# Designing a minibinder for a Priestia zinc-binding dehydrogenase

The target is a zinc-binding dehydrogenase from Priestia.

Target sequence: MQTILIHGGAGGVGGFGVQLAKNAGKIVFSTASAHNHEYVKSLGADYVIDYREENVVEKVLELTNGRGVAAVLDTVSAKNATDSLDMIAYRGHLAHIAGAPDYTKVKPFTKVISYHEVALNAAHYIDDMIAQADLAKMGDELLALVAEKKVAPMIERIISLKEVPSALEELSKRHVKGKIIAEIK

Starting binder sequence: LRIYDIKIYKLGDNLLIFVRYKNDDGEEGSASMLYMPKDRRLVLSPDPDFAFEFQALEFFRRIQ

Modelled complex:
Amino acid sequence: MQTILIHGGAGGVGGFGVQLAKNAGKIVFSTASAHNHEYVKSLGADYVIDYREENVVEKVLELTNGRGVAAVLDTVSAKNATDSLDMIAYRGHLAHIAGAPDYTKVKPFTKVISYHEVALNAAHYIDDMIAQADLAKMGDELLALVAEKKVAPMIERIISLKEVPSALEELSKRHVKGKIIAEIK
Amino acid sequence: LRIYDIKIYKLGDNLLIFVRYKNDDGEEGSASMLYMPKDRRLVLSPDPDFAFEFQALEFFRRIQ
């Protein structure tokens, strides 16, 4: 699996995805507004497409000689996940975190797409203790990647504990880029 | 700002905390926080970023 597209590479999830895919030796496509292209490339993206100025599907097919990408991670919407099906190669993968695509758009046994739901809360809603333990293990793995500097989280700023209530208000009123770290003592 | 819901999940020695809140204008929001007591840190993120970051890691591991 050589090519992966990460929608929204300037966001927290997308930026994490770009870095993971590059560390895995993939050719990385991403989407972002033009003013974020240098940043997303700095995370490891090989190609960054401005969805406001270009047709993403057409551009991906052009750059992949008509085959498409092996996987798409959608971070945007159910509609965007549905539209992304047109740029996925034979036996490719769609991971969707912001809504389910129209699963009927691609007929069964044609492109042979694998769909991956991302629904952390479902493990707790159905009280699946094995899935909850697996989430704890994934958390440890993520923190190990950050500690080993294999993934660099975007850090907006570092604050004191006393500033946490105002930081929550800031989060409530706008899209904060990345993480805010409160150091205790 | 009024917090009306808190969910807390253990992640080994750490805690993953989700909060839902209303500001004074009645607008609702949410945030996720990772409390790392050993590191003396609390990491704040827009909800649901932590959840999606964990699942994205699992997805990339599965397709390798």

All structures and outcomes here are computed predictions, and no binding has been measured.

## Round 1

Problem: In the binder's helix, E53 touches target V13 and F16 and forms a salt bridge with K179. Binder F59 rests against target H93, A95 and H116. How does E53K/F59L fare?

Solution: It ranks lower than the start, which remains the current lead. No reliable pose emerges. Lysine may repel target K179, but the smaller side chain at 59 could also contribute.

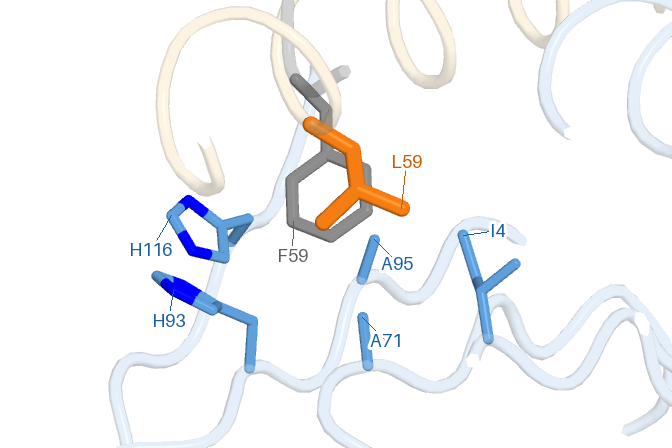
F59L, with the old side chain gray, the new one orange, and target residues including H93, A95 and H116 blue. The close-ups each come from a single predicted structure, whose polar contacts are dashed; the text goes by what most predictions agree on, which may be fewer bonds.

## Round 2

Problem: Binder Y35, in strand 3, touches target I184, and helical F54 meets target G139 and L142. What does Y35D/F54P do?

Solution: The ranking hardly moves, so the lead stays. D35 makes no lasting contact, P54 only grazes the target, and binder F50 and F52 lose contacts. Why these losses and a helical proline are tolerated is unclear.

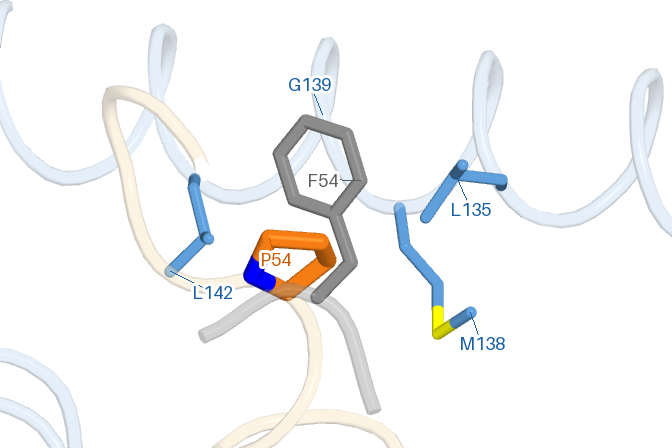
F54P beside target L135, M138, G139 and L142.

## Round 3

Problem: Binder Y9, in strand 1, lies against target H124, and helical R61 forms a salt bridge with target E141. What follows from Y9F/R61Q?

Solution: The variant roughly ties with the lead and is set aside. F9 still touches target H124, and Q61 hydrogen-bonds to target E141, so each may preserve enough of the old interaction.

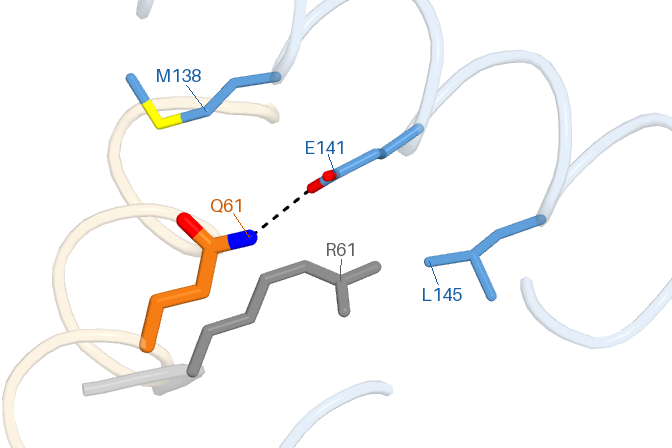
R61Q beside target M138, E141 and L145.

## Round 4

Problem: In binder strand 4, L42 and L44 form backbone hydrogen bonds with target A182 and I180. The L44 side chain nestles among target V164, L168, L171 and I180. How does L42I/L44Q compare?

Solution: It underperforms the lead in silico. The backbone bonds survive and I42 touches target I184, but Q44 loses target L168 and L171. A polar amide probably suits this hydrophobic patch poorly, though L42I may share the cost.

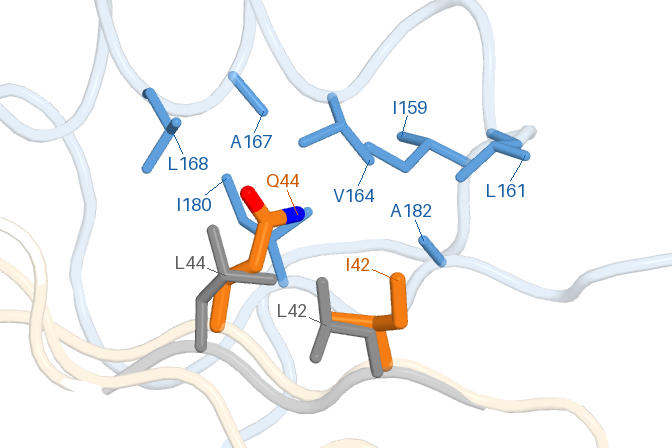
L42I/L44Q among target V164, L168, I180 and A182.

## Round 5

Problem: Binder V43 touches target K179, next to L44 in its hydrophobic patch. What happens with V43Q/L44A?

Solution: The design ranks far lower, and its pose is too uncertain to read. Alanine plausibly leaves the space of L44 unfilled, while losing a strand-favoring valine could also matter.

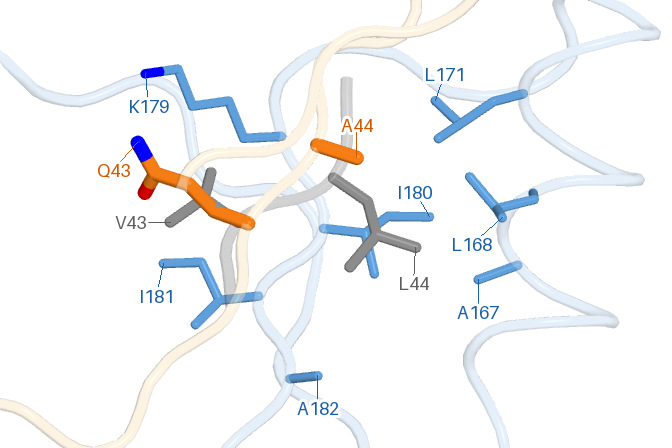
V43Q/L44A near target L168, L171, K179 and I180.

## Round 6

Problem: In the binder's helix, A56 only brushes target F16, L20 and L73, while L57 contacts target L20 and L142. What does A56V/L57F change?

Solution: This pair ranks higher and becomes the current lead. V56 settles against target F16 and L73. F57 keeps the leucine's partners and adds target M138, E141 and L145. Larger side chains probably fill this mostly hydrophobic surface better, though neither can be credited alone.

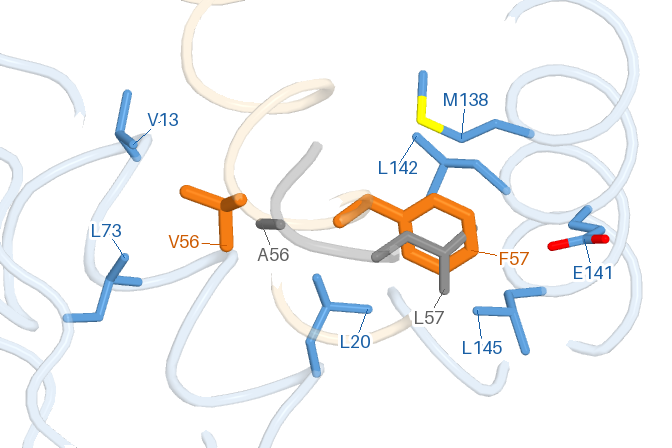
A56V/L57F among target L20, L73, M138, L142 and L145.

## Round 7

Problem: Binder loop residue D24 has no stable partner, and P46, in strand 4, touches target L171. Where does D24N/P46K rank?

Solution: It outperforms the lead in silico and is carried forward. N24 hydrogen-bonds to target E169, while K46 only skims target L171 and H175. Binder N23 gains a hydrogen bond to target S172, and binder D25 a salt bridge with target K173. Removing a negative charge near E169 may let the loop approach, although P46K could contribute.

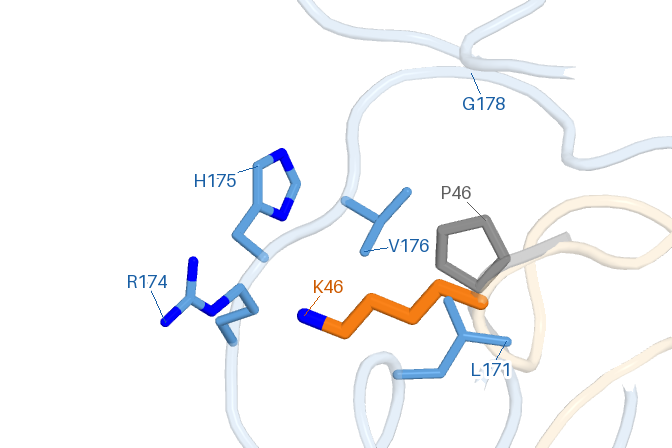
P46K near target L171, R174 and H175.

## Round 8

Problem: The binder's terminal L1 touches target P165, L168 and E169. Binder R61 now forms salt bridges with target D134 and E141 and touches M138. What is the effect of L1P/R61A?

Solution: The result ranks lower. A61 has no steady partner, and both P1 and binder N24 lose target E169. Since glutamine was tolerated at 61, the cost may come from losing polar contact there altogether, or from the proline.

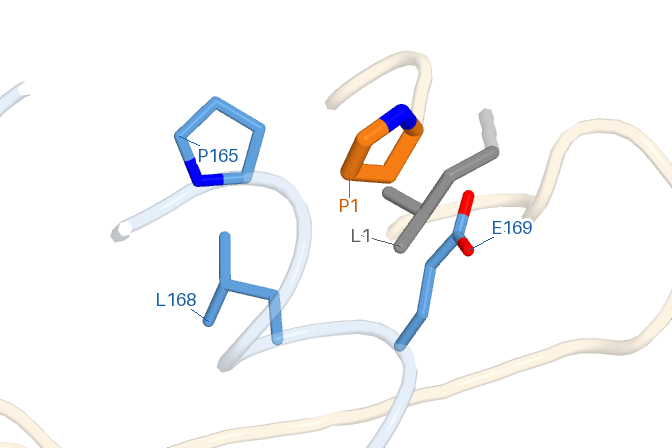
L1P beside target P165, L168 and E169.

## Round 9

Problem: Helical binder Q55 contacts target I97, V118, A119 and L120, hydrogen-bonding to the backbone of V118 and L120. How does Q55G fare?

Solution: It comes out about level, and the lead keeps Q55. G55 retains only faint contact with target V118 and L120. New contacts from binder F54 and F59 might compensate, but the tolerance is not clearly explained.

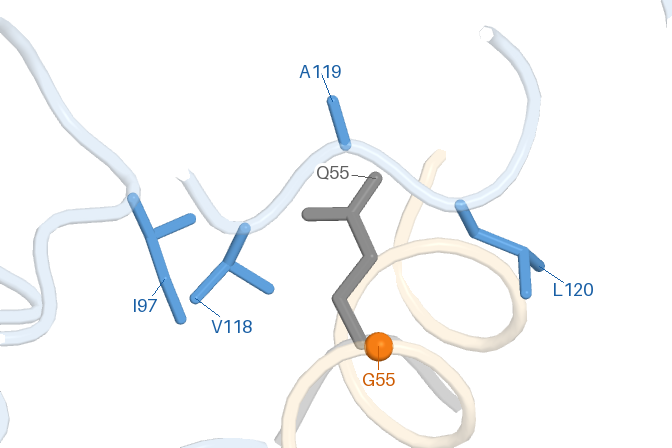
Q55G beside target I97, V118, A119 and L120.

## Round 10

Problem: Binder L16, in strand 2, touches target L120, and S45, in strand 4, touches target K179. What does L16K/S45D do?

Solution: It underperforms by a wide margin in silico. D45 gains a salt bridge with target K179, but K16 loses target L120 and binder F50 loses K179. Placing charges at packed positions may cost more than an ion pair returns.

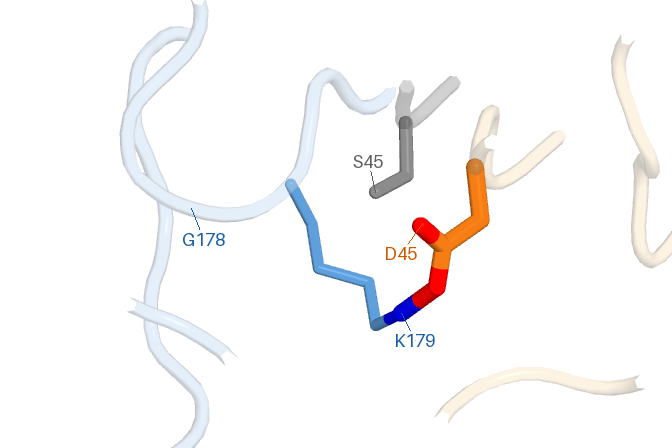
S45D beside target G178 and K179.

## Round 11

Problem: Binder N23, in strand 2, hydrogen-bonds to target S172. What follows from N23L?

Solution: The ranking is essentially unchanged, and N23 stays. L23 leans against target E169 and K173, and binder Y21 now hydrogen-bonds to S172. Binder N24 loses target E169, suggesting that the loop's polar contacts are replaceable.

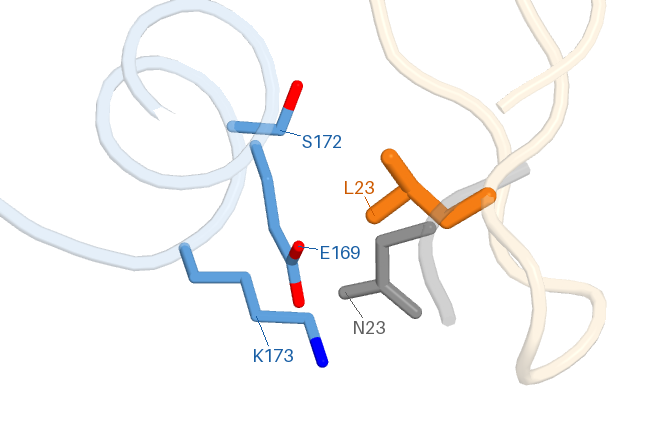
N23L beside target E169, S172 and K173.

## Round 12

Problem: Binder L11, in strand 1, contacts target L135, and helical F59 contacts target A95 and H116. How does L11S/F59L compare?

Solution: It ranks far below the lead. S11 trades hydrophobic contact for hydrogen bonds to target D140 and the A136 backbone, and L59 keeps only target H116. Both variants containing F59L rank lower, hinting that the ring matters, though neither isolates it.

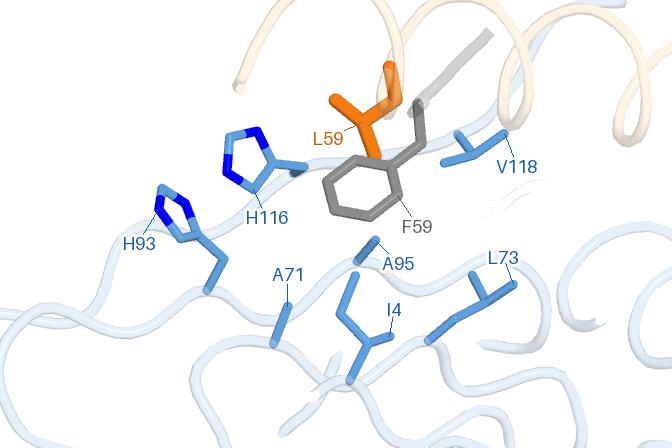
F59L among target L73, H93, A95 and H116.

## Round 13

Problem: Binder L42 pairs with the backbone of target A182, and helical F54 now touches target L120, M138 and L142. What happens with L42F/F54N?

Solution: The pair ranks much lower. F42 keeps the backbone bond and reaches target L161 and I184, but binder L44 loses target L168, and N54 makes only glancing contact. Because proline was tolerated at 54, lost packing there seems an incomplete explanation. Asparagine's polarity or the bulk of F42 may be responsible.

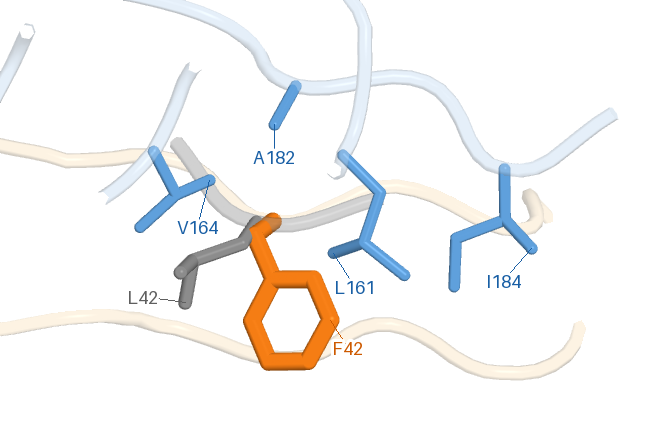
L42F among target L161, V164, A182 and I184.

## Round 14

Problem: Binder F50, early in the helix, lies against target K179. What is the effect of F50L?

Solution: This single substitution ranks higher and gives the new lead. L50 still touches target K179. Binder L34, F52 and F54 gain target L143, A98 and G139 respectively, while some other contacts lapse. The smaller side chain may let the helix seat better.

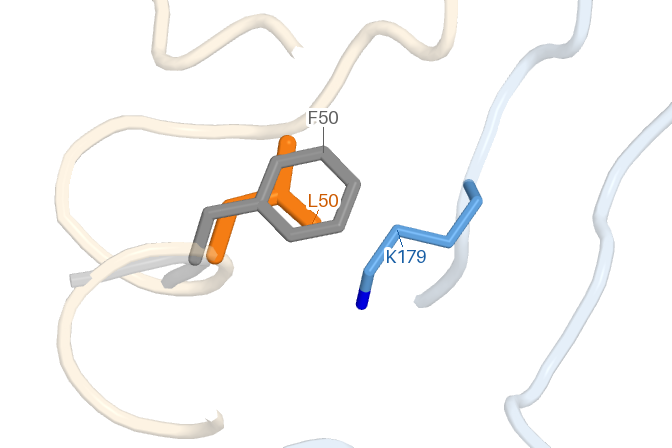
F50L beside target K179.

## Round 15

Problem: Binder E27, in strand 3, has no persistent target contact. Binder R40, in strand 4, touches target I184 and K185 and hydrogen-bonds to their backbone. Where does E27F/R40P rank?

Solution: It ranks lower, so the lead stands. F27 finds no partner, P40 stays against target I184 but loses K185, and binder N24 loses target E169. Proline may suit this strand edge poorly, or an unpartnered phenylalanine may be costly.

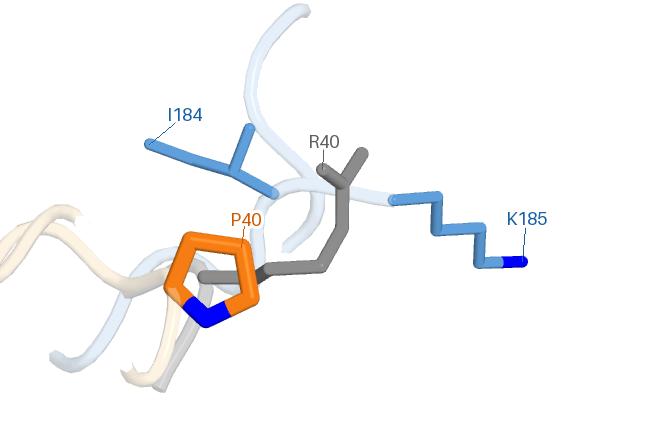
R40P beside target I184 and K185.

## The final design

The best design comes from round 14, carries D24N/P46K/F50L/A56V/L57F, and ranks far higher than the start, with a confidently predicted interface.

Final sequence: LRIYDIKIYKLGDNLLIFVRYKNNDGEEGSASMLYMPKDRRLVLSKDPDLAFEFQVFEFFRRIQ

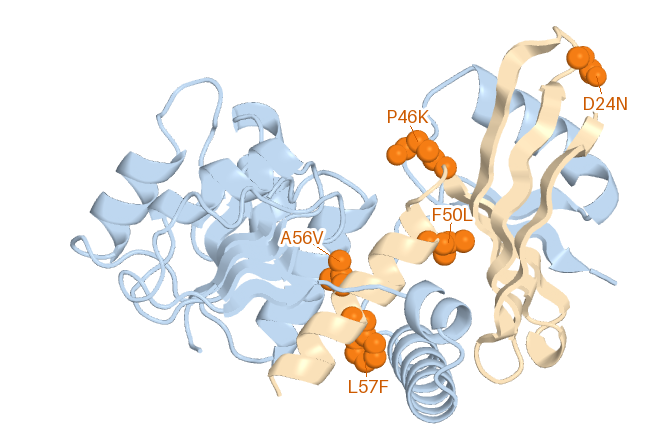
The final complex, with the target pale blue, the binder pale orange and the substituted side chains as orange spheres.

## What this target wants

The predictions favor a largely hydrophobic binder helix, alongside a strand that pairs with the backbone of target I180, A182 and I184.

On the helix, they favor leucine over phenylalanine at 50, and valine at 56 together with phenylalanine at 57. Aromatic F52, F59 and F60 extend the packing, while E53 and R61 complement target K179 and E141. Position 55 tolerates glycine, and 61 glutamine.

On the strand, the preferred pattern is R40, L42, V43 and L44, with L44 filling the patch around target V164, L168 and L171. A neutral N24 near target E169 is favored together with K46, although that loop's hydrogen bonds appear replaceable.

The substitutions to avoid come from paired tests, so individual blame is uncertain: a small or polar residue at binder 44, charge reversal at 53, leucine at 59, serine at 11, new charges at 16 and 45, and the pairs L42F/F54N, L1P/R61A and E27F/R40P. In these predictions, an added salt bridge or hydrogen bond does not reliably repay lost hydrophobic packing.